The target is the bacterial transcription elongation factor GreA.

Target sequence: MSVSYLSKEGYEELEQKLNNLVKVRRREIAQQIETARAHGDLKENAEYKAAKEAQAFNEIQISELSGKLSSARILDYSTVTTDRGCIGTKVTFLDLEYNEEETYALVAEEEADFSKNKVSVSSPVGKGLVGKAVGDITEITVPAGTLKYKILKIEKAI

Starting binder sequence: SLKEIEKIKALKFFIKILRKMVENGEKISEEEKRRIYKELIFNFPDNEEASREFKELMKEIKENQ

Computed backbone of the complex, before any changes:
């Protein structure tokens, strides 16, 4: 639906994942179905049911990933501004409740990875950081409580 | 996805272990509390069951520490 701006590396990773689902997984699952069918009793064949479920799941993943790649663009970091949090920036903020500084890159959902300090712009935290300038305080309500962050620094992620 | 399901199961299992430590009189460090909180907020921000389990753990720690 919307355009996703990805790093070059992120785009290539998604392409590789899609290629695997189409060229490798699809064929493996088709073989699993044919193997299960050779057992002869499809209505009570748990192997066949599991293979058909894997097929449906794989096709859903292919459809979703293909759609995301068709609307994806590689982000030109020379066009990224740092006056406000946006995709392609990394934001340093103070967690006012815990008195801790955190730095996260704002990325498309496809590139989100907490272990690499990459937060999706569509997540509650990401939405709270997008559009904020240095000195702004953002309050974000989630089931676990209310997050209060003060924006300290915004810079290009690369 | 299966990776996301595995991650939430691991988080819930870790909370269960910490709950057991509290029951045994062991102290939970501020770093351990902060780690679970960040995992919850950044990986599962809208998961109400995980949030409930976290809040219950914090209450138990306060009551038994």
């Amino acid at each position: 639906m919307s355009v996703s701006y990805l790093s070059k590396e992120g785009y290539e990773e998604l392409e590789q994942k899609l290629n695997n689902l189409v060229k490798v997984r699809r064929r493996e699952i088709a073989q699993q179905i044919e193997t299960a069918r050779a057992h002869g009793d499809l209505k009570e064949n748990a192997e066949y049911k599991a293979a058909k479920e894997a097929q449906a799941f794989n096709e859903i993943q292919i459809s979703e990933l293909s759609g995301k790649l068709s609307s994806a663009r590689i982000l030109d970091y020379s066009t990224v501004t740092t006056d406000r949090g946006c995709i392609g920036t990394k934001v340093t903020f103070l967690d006012l409740e815990y008195n801790e500084e955190e730095t996260y890159a704002l990325v498309a959902e496809e590139e989100a990875d907490f272990s690499k300090n990459k937060v999706s712009v569509s997540s509650p935290v990401g939405k709270g950081l997008v559009g904020k300038a240095v000195g702004d305080i953002t309050e974000i309500t989630v089931p676990a409580g209310t997050l209060k962050y003060k924006i300290l620094k915004i810079e290009k992620a690369i | 996805s299966l990776k996301e399901i595995e991650k939430i199961k691991a988080l819930k299992f870790f909370i269960k272990i910490l709950r057991k430590m509290v029951e045994n009189g062991e102290k939970i460090s501020e770093e351990e509390k902060r780690r679970i909180y960040k995992e919850l907020i950044f990986n599962f921000p809208d998961n109400e069951e995980a949030s409930r389990e976290f809040k219950e753990l914090m209450k138990e720690i306060k009551e038994n520490q």

All structures and binding outcomes here come from computational prediction, not from measurement.

## Variant 1

Problem: What do Y37R, in the binder's second helix, and D46E, in the following loop, do to the starting design?

Solution: The variant is expected to be a stronger binder and becomes the best design so far. The start has no reliable placement on GreA. Now R37 forms salt bridges with the target's D95 and E97 and rests against its Y98, while E46 meets target P124. Arginine plausibly suits this acidic patch, though either substitution could be responsible.

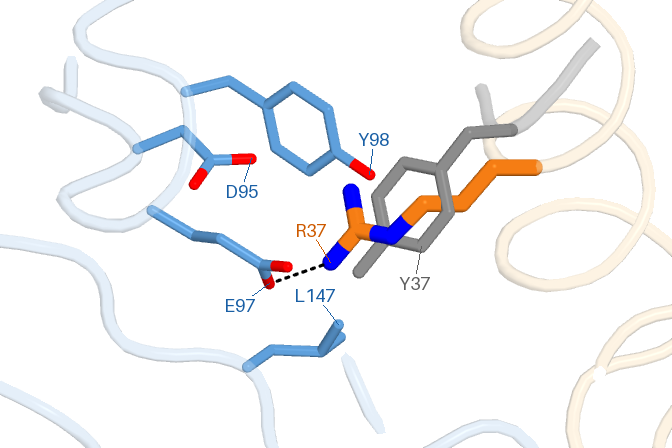
Y37R beside target D95, E97, Y98 and L147, with the old side chain gray, the new one orange and target residues blue. Dashes in these pictures mark polar contacts in a single prediction; the text follows the consensus of the predictions, so the two can differ.

## Variant 2

Problem: How does the binder fare with R34H in helix 2 and K55E in helix 3?

Solution: It is expected to bind more weakly, so both are dropped. R34 had paired with target E100 and leaned on Y98, and K55 had hydrogen-bonded to the target backbone at P143. Neither replacement is likely to reproduce these interactions, and the binder can no longer be placed with confidence.

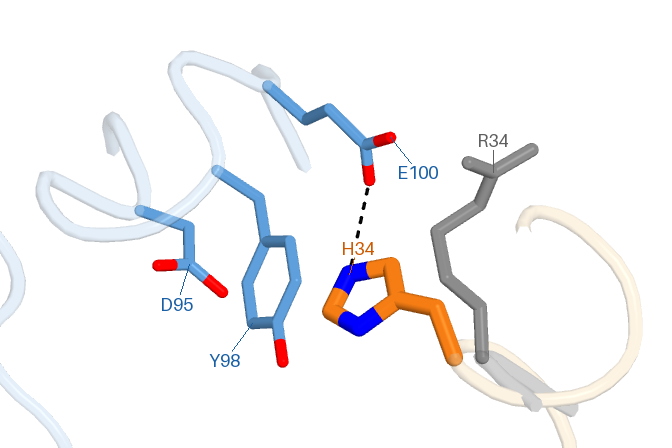
R34H near target D95, Y98 and E100.

## Variant 3

Problem: What follows from R37W together with S51E, in helix 3?

Solution: A much weaker binder is predicted, with no dependable binding position, and the pair is discarded. Tryptophan cannot form the salt bridges R37 makes with target D95 and E97. Glutamate may also be too large and charged for the place where S51 meets target P143 and A144.

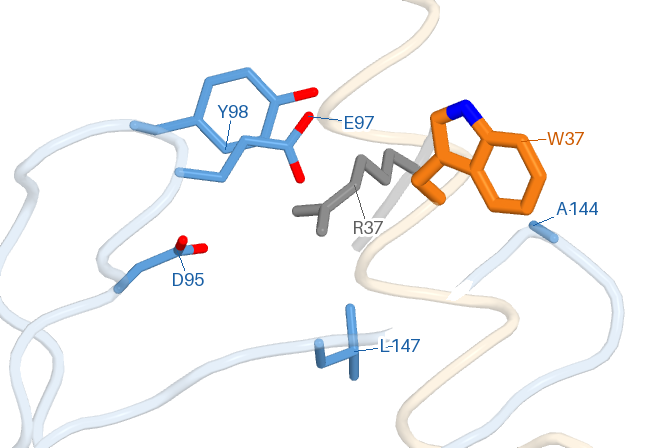
R37W with target D95, E97, Y98, A144 and L147.

## Variant 4

Problem: What does R34Y do on its own?

Solution: It is expected to strengthen binding and is kept. Where arginine touched target Y98 and paired with E100, tyrosine lies across D95, Y98, E100 and E102, hydrogen-bonding to E102. Binder F42 also gains contact with target F93. The ring's broader coverage seems to outweigh the loss of the salt bridges from R34 and binder K38 to E100.

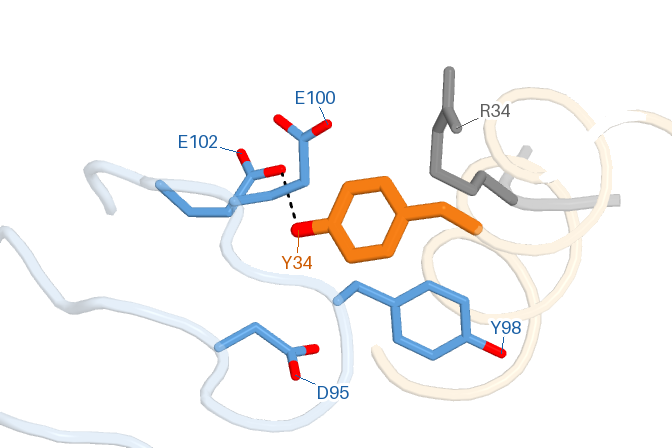
R34Y among target D95, Y98, E100 and E102.

## Variant 5

Problem: What happens when E30R and K33E swap charges along helix 2?

Solution: This variant is expected to be a stronger binder, and both substitutions carry forward. E30 only grazed target Y98, and K33 had no lasting contact. Now both positions lie against Y98, with R30 hydrogen-bonding to the target's E97 backbone and E33 to Y98 itself. Together they probably secure this target loop.

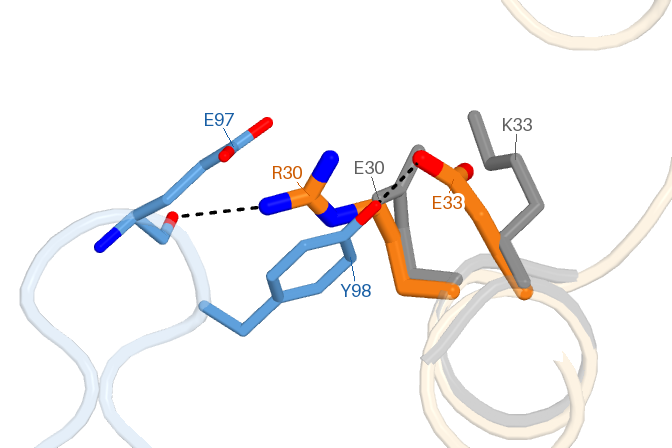
E30R and K33E beside target E97 and Y98.

## Variant 6

Problem: What comes of E39I in helix 2 with F44L in the following loop?

Solution: Predicted binding is much weaker, so neither stays. E39 had rested against target F114, whereas F44 had no persistent target contact. The binder's placement becomes uncertain, and the old contacts do not reveal which substitution is responsible.

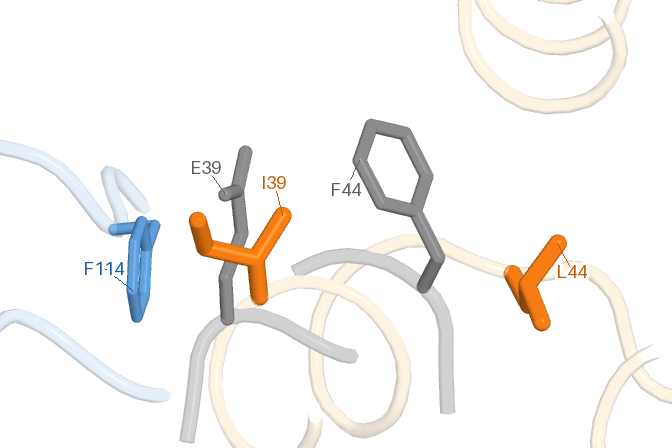
E39I and F44L, with target F114.

## Variant 7

Problem: How do R30V and K55Y compare with the best design so far?

Solution: They are expected to make a much weaker binder and are set aside. Y55 retains contact with target A144 and adds a hydrogen bond to its backbone, but V30 loses arginine's hold on target E97 and Y98. Binder R37 also loses its salt bridge to D95, and F42 its contact with target F93. These losses may outweigh the new bond.

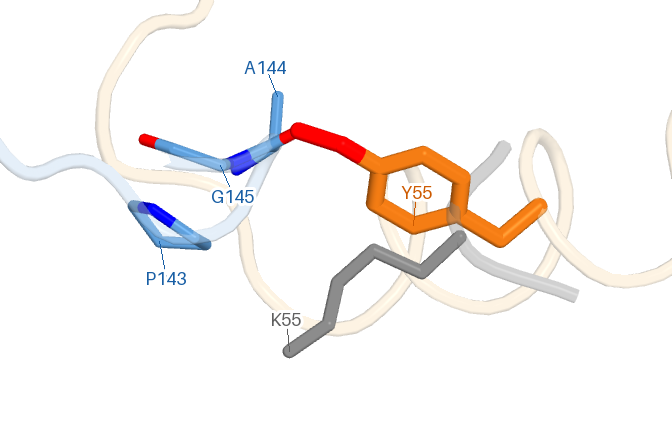
K55Y near target P143, A144 and G145.

## Variant 8

Problem: What is the effect of R37V alone?

Solution: The result is expected to be a much weaker binder, so R37 stays. Valine still touches target Y98, but the salt bridges to D95 and E97 disappear. As this is the only substitution, it is good evidence that position 37 needs arginine's reach and positive charge.

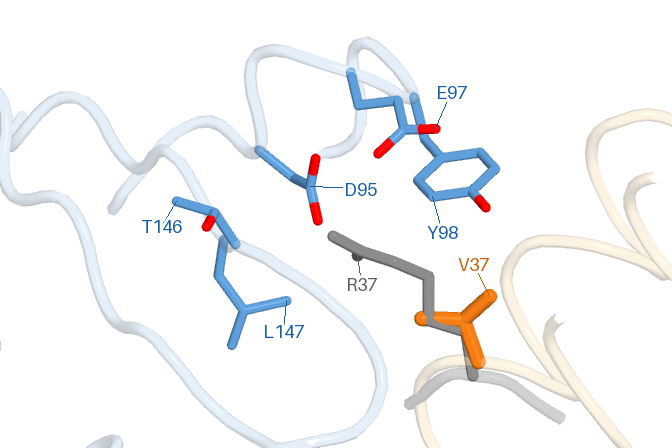
R37V with target D95, E97, Y98, T146 and L147.

## Variant 9

Problem: How does the design respond to N43D in helix 2 and E48D in helix 3?

Solution: Binding is expected to be far weaker, and both are rejected. N43 had contacted target F114, and E48 target P143, but the variant has no trustworthy placement. A new charge beside the aromatic ring may be costly, as may the shorter reach at 48.

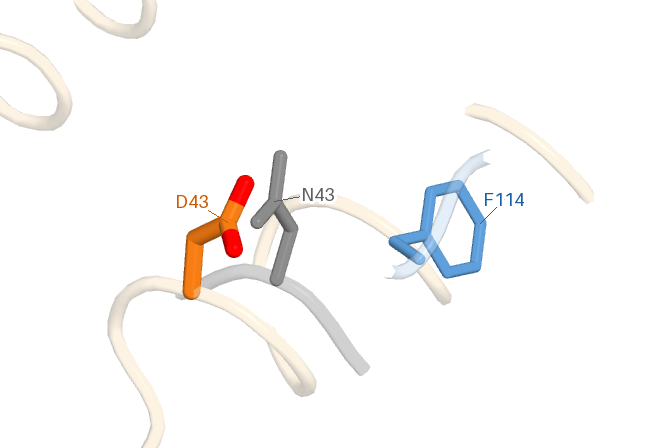
N43D beside target F114.

## Variant 10

Problem: What about I41V in helix 2 combined with R52E in helix 3?

Solution: A stronger binder is expected, and this becomes the best design so far. I41 touched target L147, and the smaller valine touches V142 as well, perhaps settling better into this hydrophobic patch. Position 52 has no stable target contact either way, though an indirect effect is possible. The gain comes despite binder E33 losing its hydrogen bond to Y98 and E46 leaving P124.

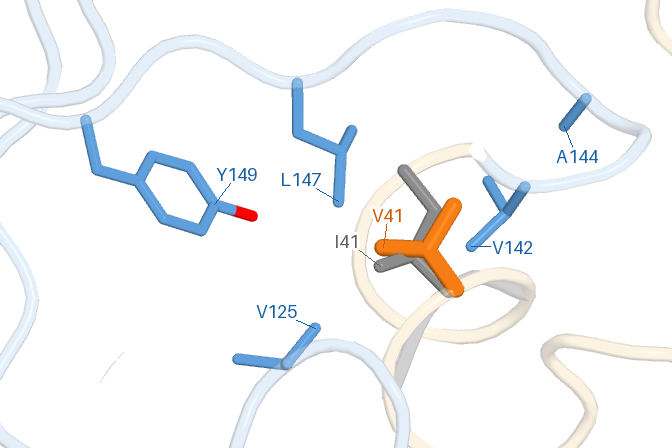
I41V among target V125, V142, A144, L147 and Y149.

## Variant 11

Problem: What do N43S and E48R do together?

Solution: Expected binding is about the same, and they are not adopted. Serine only brushes target F114, which asparagine had rested against, and R48 gives up glutamate's faint contact with target P143. Binder F42 also leaves target Y149. These contacts appear to contribute little here.

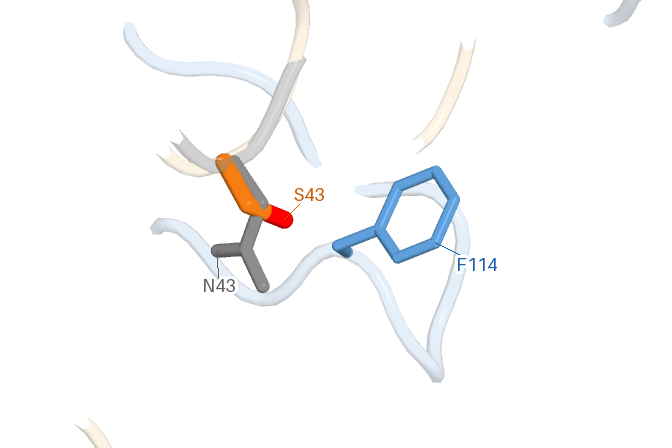
N43S beside target F114.

## Variant 12

Problem: How does the binder do with I8L, in helix 1, and N43L?

Solution: It is expected to be a stronger binder, and both are retained. Position 8 makes no lasting target contact before or after. L43 meets target F114 as asparagine did, and its nonpolar side chain may suit the ring better. Binder E46 regains P124, but L40 loses its hold on target A144, and F42 on F93 and Y149, so the contacts explain the gain only partly.

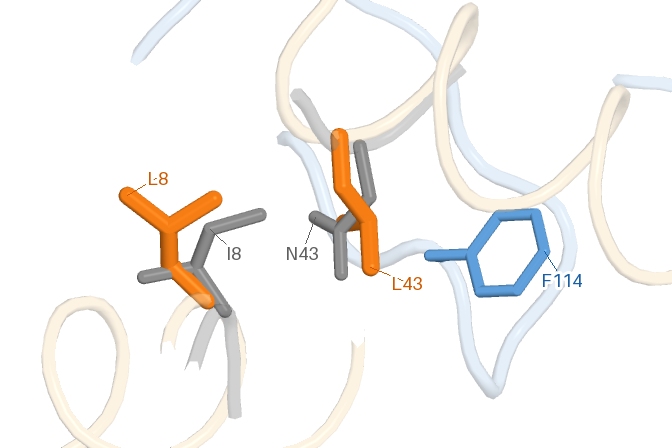
N43L and I8L, with target F114.

## Variant 13

Problem: What changes with K38M and F42M, both in helix 2?

Solution: The variant is expected to be neither a stronger nor a weaker binder, and is not kept. M38 gives up lysine's salt bridge to target E102 and its contact with F114, instead touching F93, E102 and Y104. M42 preserves phenylalanine's contacts with target Y104, F114, V119 and V125, suggesting that a flexible hydrophobic chain can also fill this pocket.

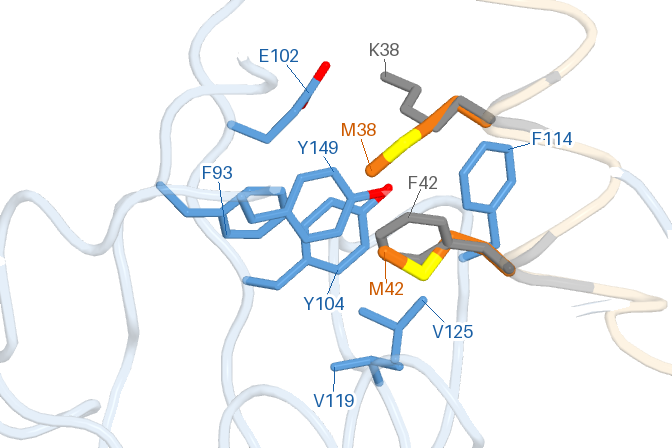
F42M and K38M among target F93, E102, Y104, F114, V119, V125 and Y149.

## Variant 14

Problem: What results from P45V, in the loop after helix 2, with K55R?

Solution: Much weaker binding is predicted, and both are dropped. P45 had sat against target P124, while K55 touched A144 and bonded to the P143 backbone. The complex is now poorly defined. Losing proline may loosen the binder's loop, or arginine may fit badly despite keeping the charge.

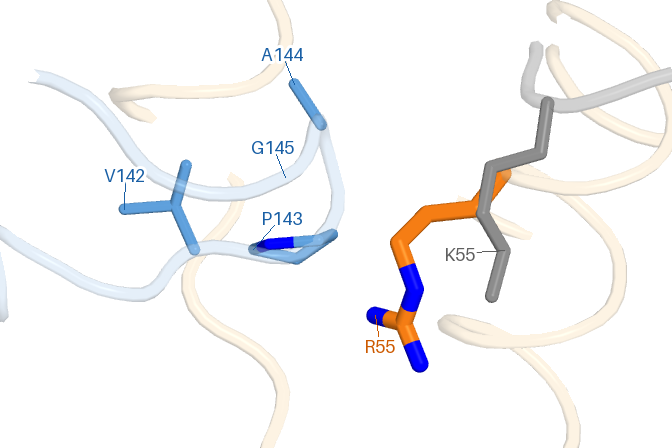
K55R near target V142, P143, A144 and G145.

## Variant 15

Problem: How do E39D and F42Y affect the design?

Solution: The pair is expected to give a weaker binder and is left behind. The shorter D39 nearly loses contact with target F114. Y42 keeps the contacts with target Y104, F114, V119 and V125, but its hydroxyl may be unwelcome in a largely nonpolar pocket. Added contact between binder E48 and target P143 does not appear to compensate.

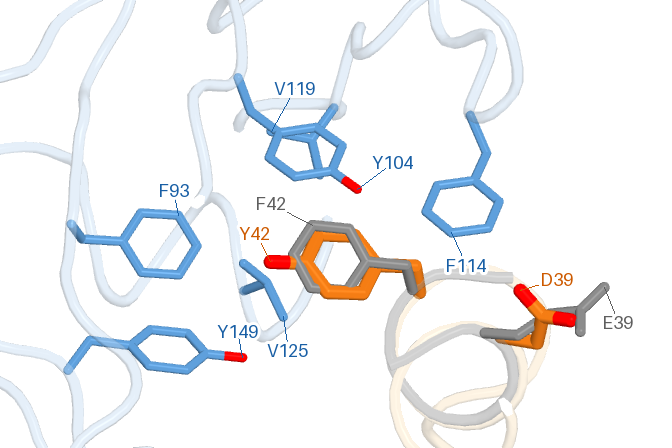
F42Y and E39D with target F93, Y104, F114, V119, V125 and Y149.

## Variant 16

Problem: What happens with K38Y and F42V?

Solution: This is expected to be a much weaker binder, so K38 and F42 remain. Y38 trades the salt bridge to target E102 for a hydrogen bond to Y104. V42 touches target Y104 and F114 but no longer reaches V119 or V125. Since variant 13 tolerates losing that salt bridge, an underfilled pocket is the likelier cause.

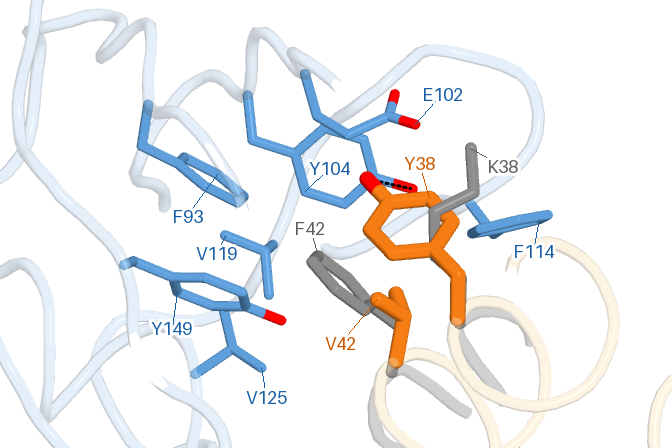
F42V and K38Y among target F93, E102, Y104, F114, V119, V125 and Y149.

## Variant 17

Problem: What if Y34R and E46D restore the starting residues at these positions?

Solution: Expected binding falls sharply, and neither is kept. R34 forms a salt bridge with target E102 but lacks tyrosine's contact with D95. D46 leaves target P124 and just skims P143, while binder L40 regains A144. The result agrees with variant 4's preference for tyrosine, although D46 may contribute.

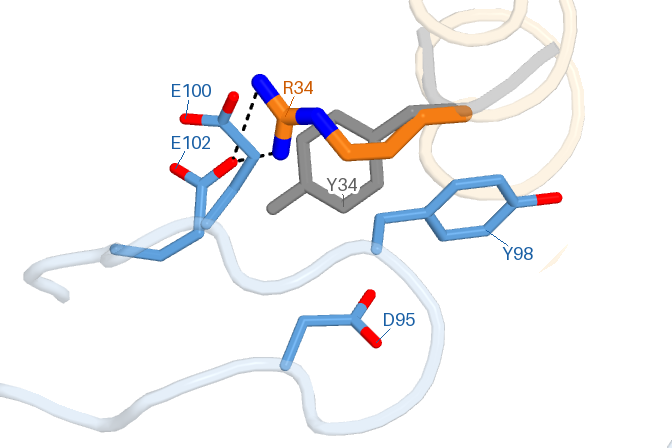
Y34R with target D95, Y98, E100 and E102.

## Variant 18

Problem: How does helix 2 respond to E33N and L40E?

Solution: The variant is expected to be a far weaker binder and is discarded. E33 had hydrogen-bonded to target Y98, and L40 had lightly touched A144, but now no reliable placement emerges. Asparagine may be too short to reach Y98, and glutamate may put a charge against a nonpolar target loop.

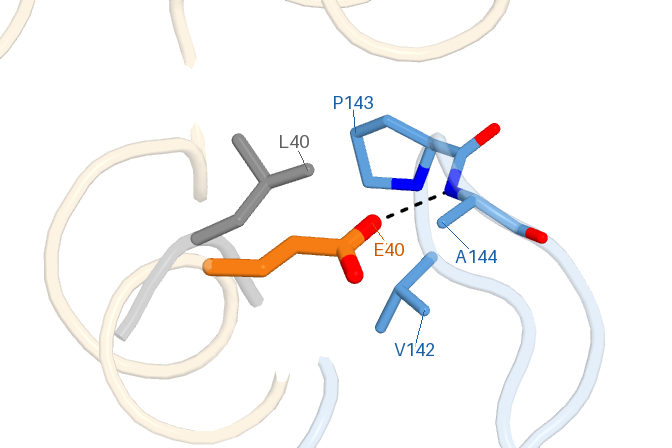
L40E near target V142, P143 and A144.

## Variant 19

Problem: What is the outcome of Y34W with K55D?

Solution: A much weaker binder is expected, with an uncertain binding position, so neither is adopted. Tryptophan lacks the hydroxyl with which Y34 can bond to target E102, and aspartate cannot donate K55's hydrogen bond to the target's P143 backbone. Either loss could account for the result.

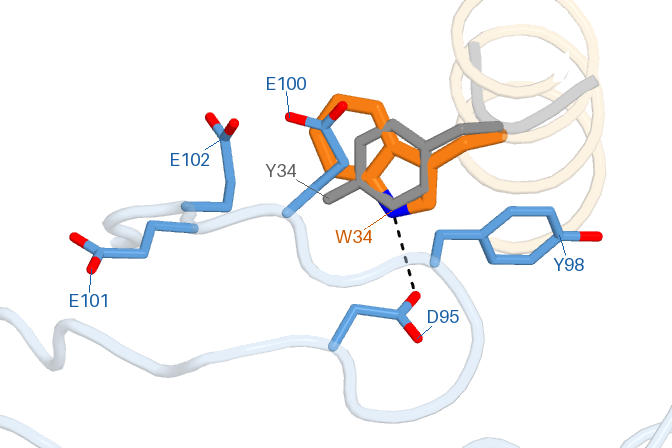
Y34W among target D95, Y98, E100, E101 and E102.

## The resulting design

The best design overall is variant 12, which carries I8L, E30R, K33E, R34Y, Y37R, I41V, N43L, D46E and R52E. It has a confidently modelled interface and is expected to be a much stronger binder than the start.

Final binder sequence: SLKEIEKLKALKFFIKILRKMVENGEKISREEEYRIRKELVFLFPENEEASEEFKELMKEIKENQ

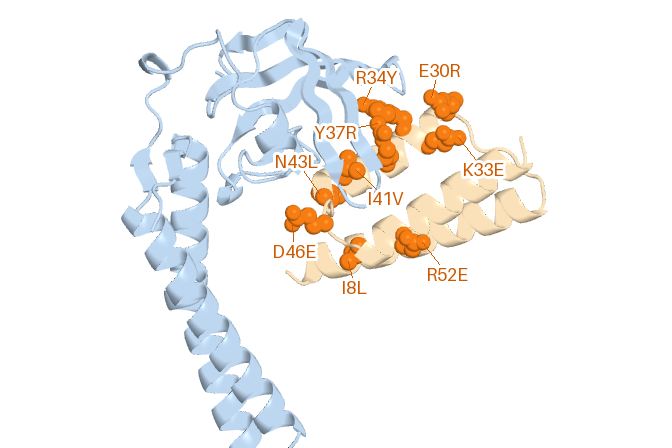
The final complex, with the target pale blue, the binder pale orange and side chains that differ from the start as orange spheres.

## What GreA wants from a binder

The predictions favor an interface carried mainly by binder helix 2. Facing the target's acidic patch, single substitutions support arginine at 37, pairing with D95 and E97, and tyrosine at 34, covering the patch and bonding to E102. Binder R30 and E33 are favored together around target Y98.

Farther along, the predictions favor hydrophobic side chains: valine at 41 against target L147, leucine at 43 against F114, and phenylalanine or possibly methionine at 42, among Y104, F114, V119 and V125. Beyond this helix, binder P45 and E46 meet target P124, while S51 and K55 hold P143 and A144.

The clearest thing to avoid is losing arginine at 37. Predicted binding also weakens with valine or tyrosine at 42, new acidic residues at 40, 43 or 51, and every replacement tried for E39 or K55, though each of these comes paired with another substitution.